Q: What chemical problem does this site on the halobacterial universal stress protein pose?

A: It mixes oily side chains with acidic and basic ones across helices, strands and loops. A binder must cover the oily surface without stranding charges or backbone groups away from water. Every structure and binding effect discussed here is inferred by computation, not observed.

Q: These are the sequences.

Target: MALERILLSVGPDDWDSLDGLVDAAADIAEPAGATVYVLYVFPRDEYDDLLDQMGVDQTSGGLSPDEVAERHDSVRVPADRFEDRGIDFEIRGVAGGQPSDQVVRKVDEFDADVVVVSGTKRSPAGKAMFGDHAQQVLLNAPVPVLYVKQE

Starting minibinder: SIEDLGEEVEKNLSQKEKMKLIAKILEKYRPEIFIIEVNKLEATEEEAKEIAEEVKKKFEVKEGEAFLILVGNYLFLVTKNGVKLIAN

The predicted pose of the binder on its target:
Amino acid sequence: MALERILLSVGPDDWDSLDGLVDAAADIAEPAGATVYVLYVFPRDEYDDLLDQMGVDQTSGGLSPDEVAERHDSVRVPADRFEDRGIDFEIRGVAGGQPSDQVVRKVDEFDADVVVVSGTKRSPAGKAMFGDHAQQVLLNAPVPVLYVKQE
Amino acid sequence: SIEDLGEEVEKNLSQKEKMKLIAKILEKYRPEIFIIEVNKLEATEEEAKEIAEEVKKKFEVKEGEAFLILVGNYLFLVTKNGVKLIAN
């Protein structure tokens, strides 16, 4: 069974680890010929603030989460890197809710074969190997999870 | 069987070559393999093995389950039977 679809989860805490996360996703996608679904999970307040900053008139239809994600720096950097390496990718956005629940739901929606997440956020005391969000994805995702730990 | 991995350790693989090996293992042995960590820190083999042993304990790896753990330059297979280096 081939690896066809990889879900790369990106959120506001991943900016400093973005290079490692992108490299890991690309290094798996490239030899498999897989498409990377770059999913940005917006906190609700961030999403609303971004819409306000863009001057979007809610009465005139507004922007979809996918359209907002396409313009976000944390998505543009991975997208440019995938373009440079000739890797097919799709950009998706989702706003609100618990990040891990959104990621797990999108695995099913996209029929993803693998999920890539970052572990830059430490659990209490700094001895935990996984952040709370990443641990929830590991426990609940129905597919293999590539956990990228940043130094 | 997945236990056949590491009969001979794959040596001197670049990071890209290790990720390609991981992709091949995922294609052949799904869903019995979980990838837990890709770690860019410099680590000795002993330090990397200690981390893999901690993962084995934390997840209480059962019969039929297998994890691939990449720590620094060291790729381990983790099963109920133990932690085994398969590439560096």
């Amino acid at each position: 069974m081939a690896l066809e679809r990889i879900l790369l989860s990106v959120g506001p805490d991943d900016w400093d680890s973005l290079d490692g996360l992108v490299d890991a996703a690309a290094d798996i996608a490239e030899p498999a010929g897989a498409t990377v679904y770059v999913l940005y999970v917006f906190p609700r307040d961030e999403y609303d603030d971004l819409l306000d900053q863009m001057g979007v008139d809610q009465t005139s239809g507004g922007l979809s989460p996918d359209e907002v994600a396409e313009r976000h720096d944390s998505v543009r950097v991975p997208a440019d890197r995938f373009e440079d390496r000739g890797i097919d990718f799709e950009i998706r956005g989702v706003a609100g809710g618990q990040p891990s629940d959104q990621v797990v739901r999108k695995v099913d929606e996209f029929d993803a074969d693998v999920v890539v997440v970052s572990g830059t956020k430490r659990s209490p005391a700094g001895k935990a190997m996984f952040g709370d969000h990443a641990q929830q994805v590991l426990l609940n995702a129905p597919v293999p999870v590539l956990y990228v730990k940043q130094e | 069987s997945i236990e056949d991995l590491g009969e001979e350790v794959e040596k001197n693989l670049s990071q890209k070559e290790k990720m390609k090996l991981i992709a091949k293992i995922l294609e052949k042995y799904r869903p019995e393999i979980f990838i837990i960590e890709v770690n860019k820190l410099e680590a000795t083999e002993e330090e990397a093995k200690e981390i893999a042993e901690e993962v084995k304990k934390k997840f209480e790896v059962k019969e039929g389950e297998a994890f691939l753990i990449l720590v620094g330059n060291y790729l381990f297979l983790v099963t109920k039977n133990g932690v085994k280096l398969i590439a560096n």

What does E27D do in the binder's first helix, where Glu27 touches target Leu3?

A: Predicted binding is essentially unchanged, so the starting design remains the running best. The shorter Asp hydrogen-bonds to the backbone of target Leu3, perhaps offsetting the lost packing.

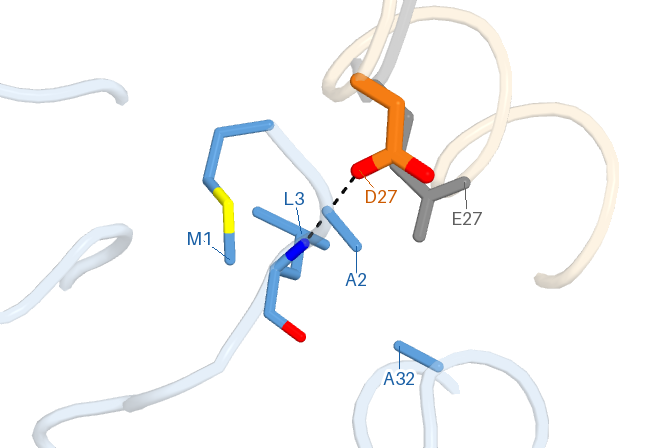
E27D near target Met1, Ala2 and Leu3, with the old side chain gray, the new one orange and target residues blue. In every panel, a dashed line is a polar contact in that particular model; the text follows the consensus of the predictions, so the two can differ.

Q: And L26R+I36K? Binder Leu26, in that helix, meets target Leu3 and Pro144, while Ile36, in the second strand, meets target Phe130.

A: Predicted binding is reduced, and no reliable pose emerges. Both edits put charge against oily surface, so either could be responsible.

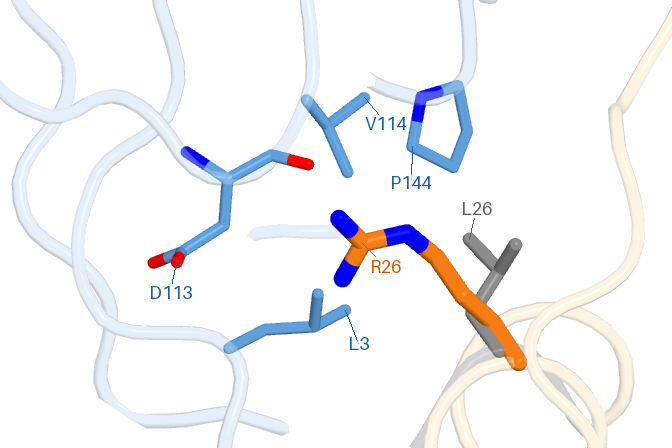
L26R, overlaid on the earlier pose, near target Leu3 and Pro144.

Q: What about E37F+N39R in the second strand? Binder Glu37 grazes target Tyr147 and Lys149, and Asn39 grazes the same lysine.

A: Predicted binding improves, making this the running best. Phe37 rests against target Phe130, Tyr147 and Lys149, while Arg39 only brushes target Met129 and Lys149. An aromatic ring among aromatic neighbors is the likelier contributor, though the edits are not separated.

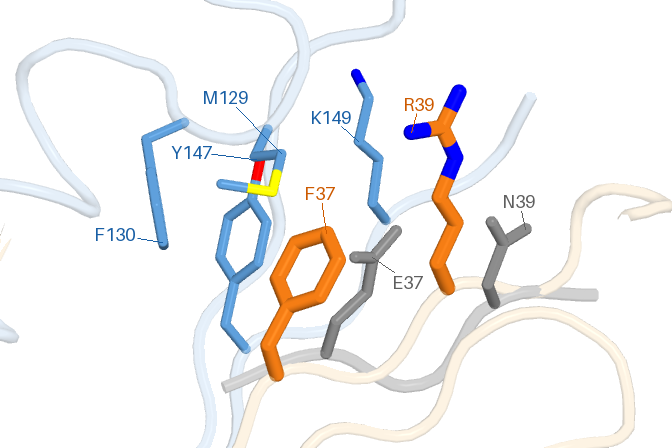
E37F+N39R near target Phe130, Tyr147 and Lys149.

Q: How does V9E fare? Binder Val9, in the first strand, has no lasting target contact.

A: It reduces predicted binding and leaves the pose uncertain. Contacts do not explain this; glutamate may suit the binder's own strand less well.

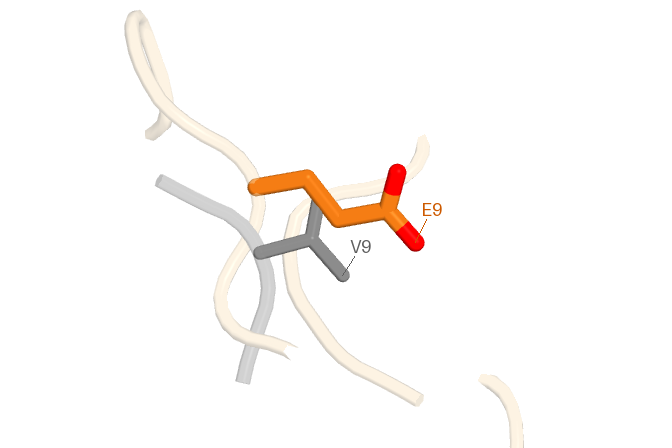
V9E, with no target residue close enough to draw.

Q: What comes of A23Y+F59T? Binder Ala23, in the first helix, touches target Ile28, and loop residue Phe59 touches target Phe130 and Leu139.

A: Predicted binding is sharply reduced, with no dependable pose. Tyrosine may crowd the target's helix, and threonine offers far less oily surface than phenylalanine.

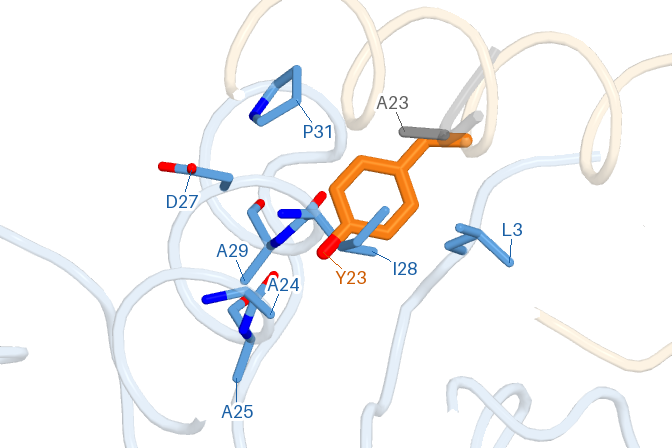
A23Y, overlaid on the earlier pose, near target Ala24, Ile28 and Pro31.

Q: And I22V, where binder Ile22 in the first helix lies against target Ile28?

A: Predicted binding is greatly improved, and this becomes the running best. Val22 has no consistent target contact, while binder Phe59 gains target Leu138 and binder Phe34 loses target Pro144. Trimming a methyl group may let the binder settle better, but the contacts hardly explain so large a gain.

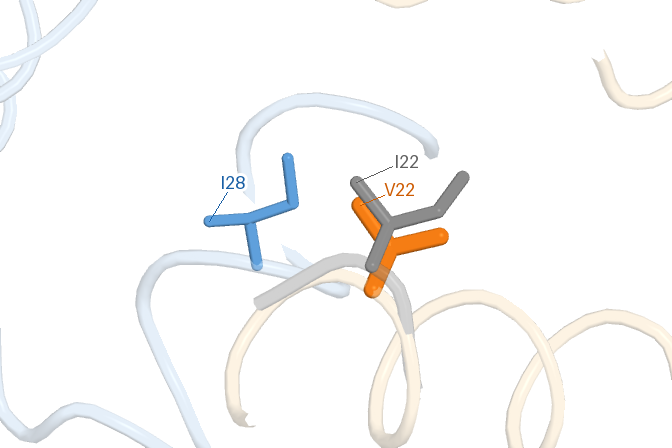
I22V beside target Ile28.

Q: What about L41R+F59Y, both in loops? Binder Leu41 touches target Glu151, and Phe59 touches target Phe130, Leu138 and Leu139.

A: A large reduction in predicted binding follows. The pose shifts, neither new residue holds a contact, and binder Ala23 and Leu26 lose packing. Tyrosine's hydroxyl may be unwelcome in the oily patch, though arginine could share the blame.

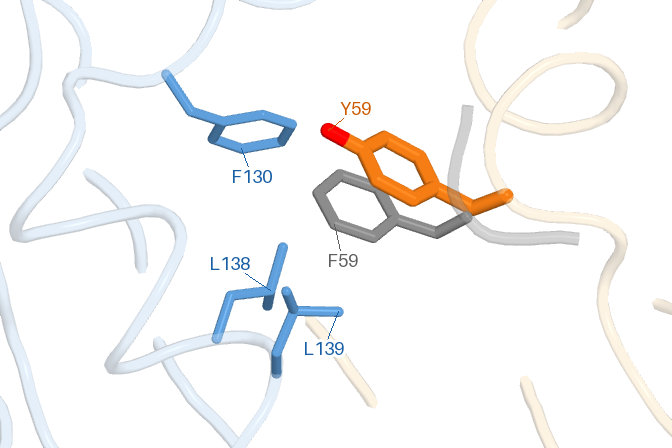
F59Y near target Phe130, Leu138 and Leu139.

Q: How about R30N? From the first helix, binder Arg30 packs against target Met1, Leu3, Asp113 and Pro144, hydrogen-bonds to the backbone of target Ala2, and salt-bridges to that aspartate.

A: Predicted binding is much reduced, and no trustworthy pose remains. Asparagine is probably too short to span these partners.

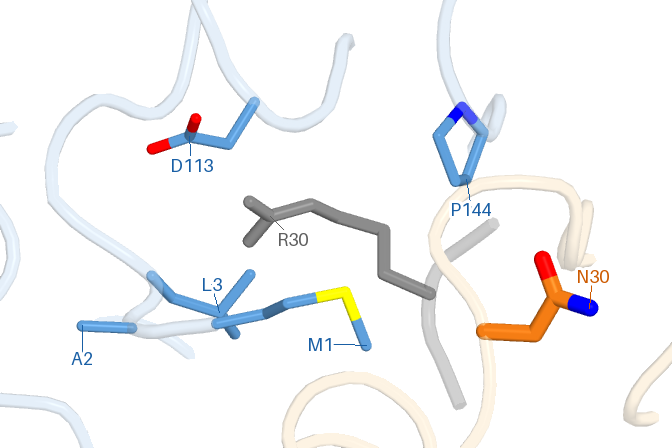
R30N, overlaid on the earlier pose, near target Ala2, Asp113 and Pro144.

Q: What does E27D do on the present running best, where binder Glu27 still touches target Leu3?

A: This time predicted binding is strongly reduced. Asp27 packs against target Ala2 and hydrogen-bonds to its backbone, while binder Arg30 loses target Leu3 and binder Phe34 loses a backbone bond to target Val145. The same edit was neutral earlier, so its effect apparently depends on the surrounding design.

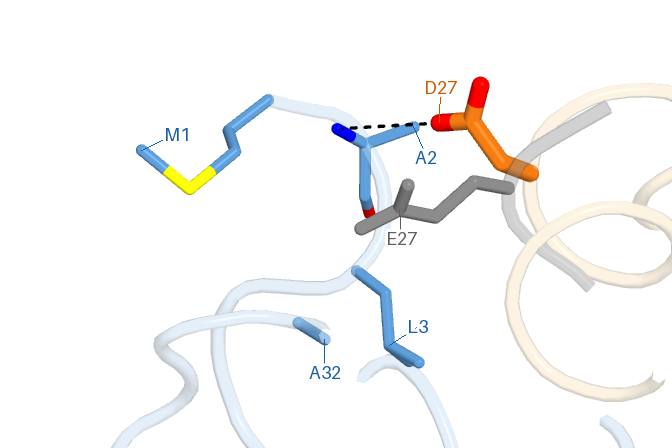
E27D near target Ala2 and Leu3.

Q: And K20I+Y29L in the first helix? Binder Lys20 leans on target Pro31, and Tyr29 makes no regular target contact.

A: Predicted binding falls a long way, without a credible pose. Branched isoleucine may fit worse than flexible lysine, or the binder's fold may need Tyr29.

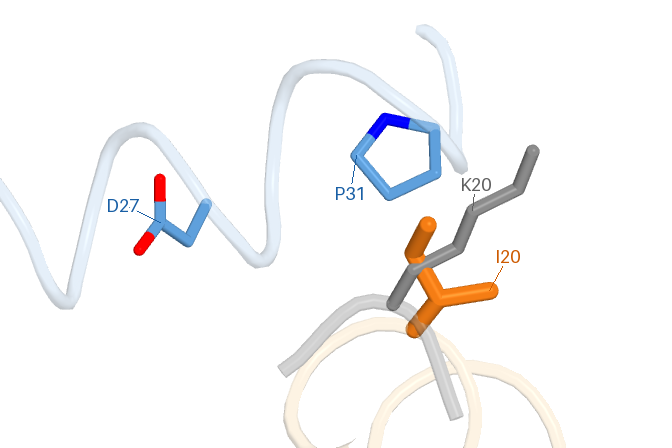
K20I near target Asp27 and Pro31.

Q: What happens with F37Y+F59V? Binder Phe37 touches target Phe130 and Tyr147, and Phe59 touches target Phe130, Leu138 and Leu139.

A: Predicted binding is heavily reduced, and the pose is unresolved. Adding a hydroxyl to one ring and removing the other plausibly spoils the packing around target Phe130.

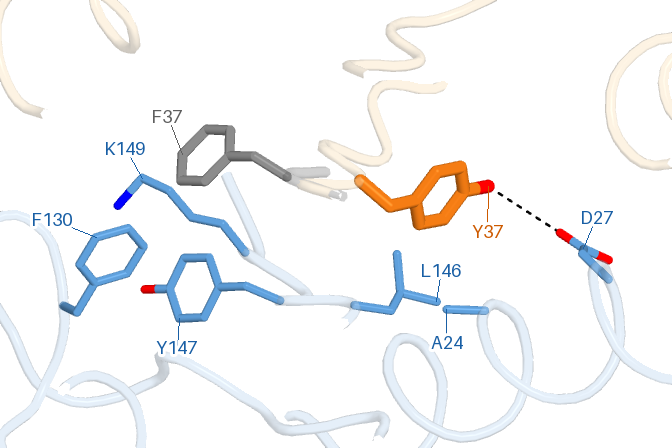
F37Y near target Phe130 and Tyr147.

Q: What about A23M alone, with binder Ala23 against target Ile28?

A: Predicted binding drops steeply, with no convincing pose. Methionine is oily and flexible, so size is the likely problem, as it may be for tyrosine here.

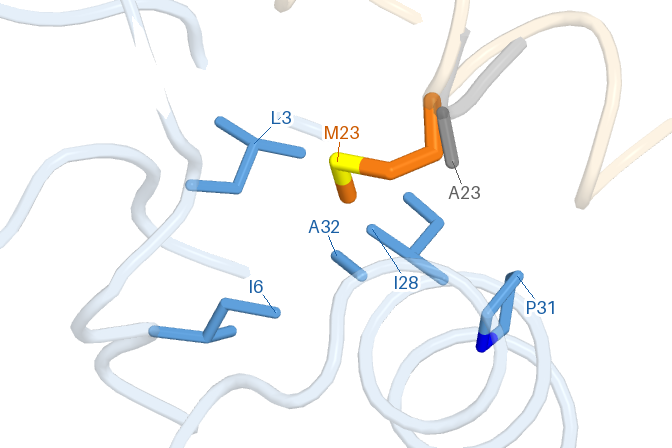
A23M, overlaid on the earlier pose, near target Ile28, Pro31 and Ala32.

Q: And F37P+R39S? Binder Phe37 meets target Phe130 and Tyr147, while Arg39 lies along target Lys149 and salt-bridges to target Glu151.

A: The reduction in predicted binding is large, and no pose is reliable. Both side chains shrink, and proline, lacking a backbone NH, probably disturbs the strand.

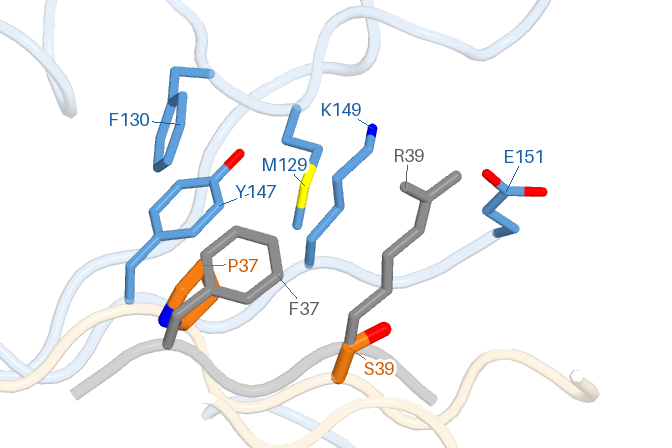
F37P+R39S near target Phe130, Tyr147, Lys149 and Glu151.

Q: How does E54K+F59Q fare? Binder Glu54, in the second helix, touches target Met129, and Phe59 sits on target Phe130, Leu138 and Leu139.

A: Predicted binding is greatly reduced, leaving the pose in doubt. Polar glutamine seems ill suited to that patch, though the charge reversal may also matter.

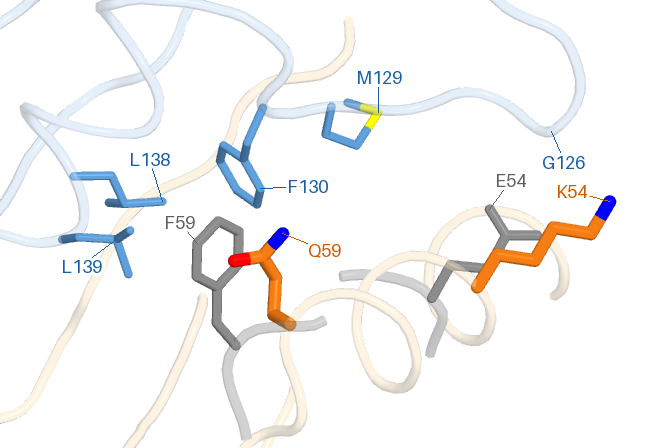
E54K+F59Q near target Met129, Phe130, Leu138 and Leu139.

Q: What about R39F+K58E? Binder Arg39 touches target Lys149 and pairs with target Glu151, and Lys58, in the second helix, touches target Phe130.

A: Improved predicted binding makes this the running best. Phe39 rests on target Lys149, and Glu58 just skims target Met129. Binder Val22 gains contact with target Ile28, while the salt bridges to target Glu151 and Asp113 disappear, suggesting neither is essential. The ring may suit lysine's hydrocarbon stem, but credit cannot be divided.

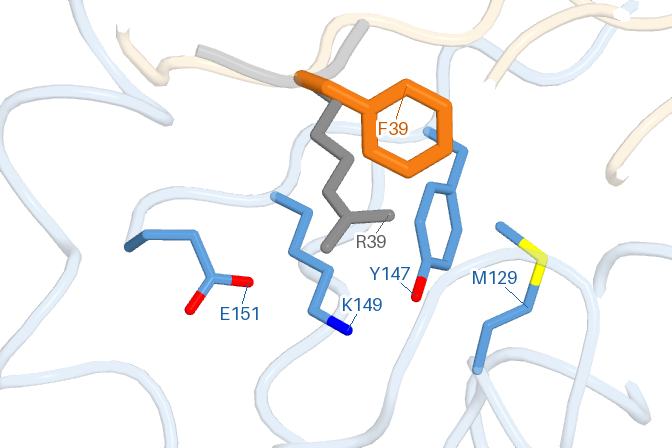
R39F near target Tyr147, Lys149 and Glu151.

Q: And I35L, where binder Ile35 in the second strand touches target Leu138?

A: Predicted binding is about unchanged, and the running best stands. Leucine keeps that contact and adds target Val145, so extra oily contact here apparently buys little.

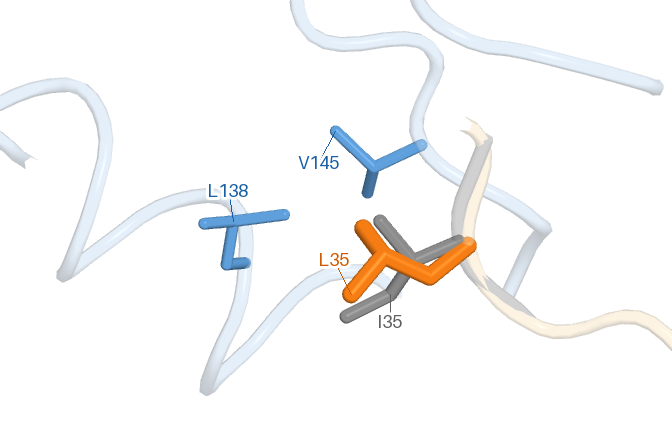
I35L near target Leu138 and Val145.

Q: What does I35N+E65Q do? Binder Ile35 touches target Leu138, and loop residue Glu65 has no persistent target contact.

A: Predicted binding is improved, and both edits join the running best. Asn35 keeps the contact and hydrogen-bonds to the backbone of target Val145, as binder Phe34 loses its own bond there. Binder Phe37 gains target Leu138, and Phe39 gains target Tyr147. The amide may help align the strands, though Gln65, still without contacts, could contribute indirectly.

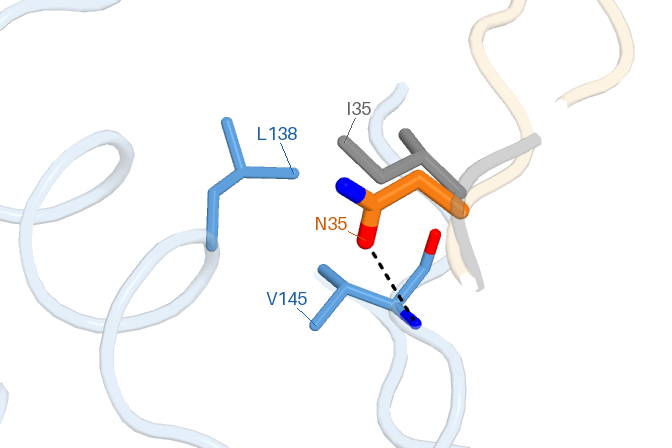
I35N near target Leu138 and Val145.

Q: And E27Y+L41F? Binder Glu27 touches target Ala2 and Leu3 and shares a backbone hydrogen bond with target Met1, while Leu41 touches target Glu151.

A: Predicted binding is reduced. Tyr27 rests on target Met1 and Ala2 without that bond, and Phe41 keeps target Glu151. Binder Arg30 regains its salt bridge, but binder Met19 loses target Ile28 and Leu146. The added bulk may displace the first helix.

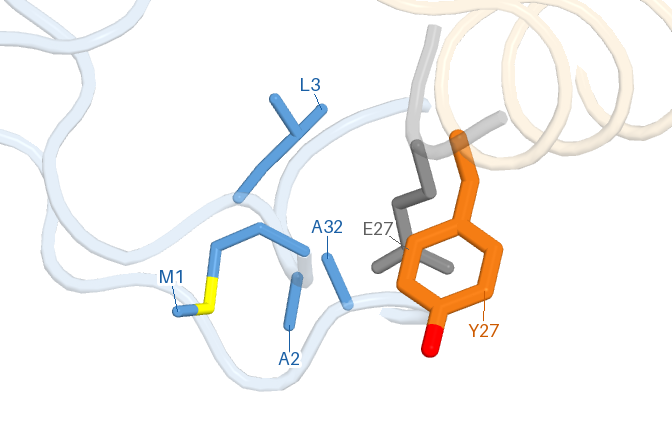
E27Y near target Met1, Ala2 and Leu3.

Q: Which design is best overall?

A: The one carrying I22V+I35N+E37F+N39F+K58E+E65Q. Its predicted binding is greatly improved over the start, with a confidently modelled interface.

Final sequence: SIEDLGEEVEKNLSQKEKMKLVAKILEKYRPEIFNIFVFKLEATEEEAKEIAEEVKKEFEVKEGQAFLILVGNYLFLVTKNGVKLIAN

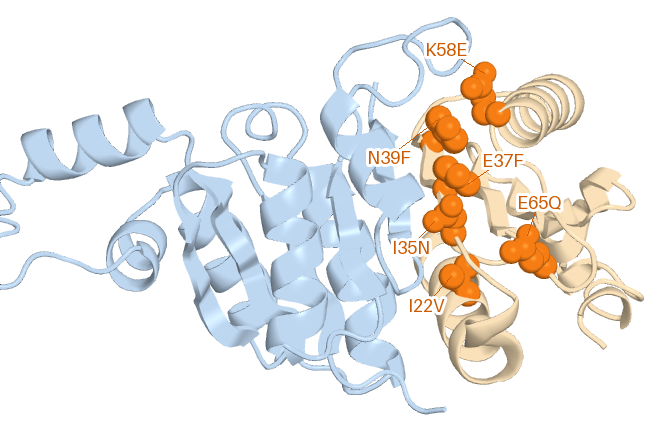
The final complex, with the target pale blue, the binder pale orange and side chains differing from the start as orange spheres.

Q: What does this target want from a binder?

A: The predictions favor a helix and a strand working together. On the binder's helix, oily Met19 and smaller Val22 and Ala23 meet target Ile28, Leu26 covers target Leu3 and Pro144, and long Arg30 reaches the target's N-terminal backbone, with Glu27 best retained beside it.

Binder positions 36, 38 and 40 pair through their backbones with the target strand running through Tyr147, and Asn35 adds a hydrogen bond. Phenylalanines at binder positions 37, 39 and 59 together cover target Phe130, Leu138, Tyr147 and Lys149.

The predictions argue against enlarging binder Ala23, shortening Arg30 or putting glutamate at position 9. On evidence from paired edits only, they also discourage replacing binder Phe59, putting proline in the pairing strand, and setting charges against the target's oily surfaces.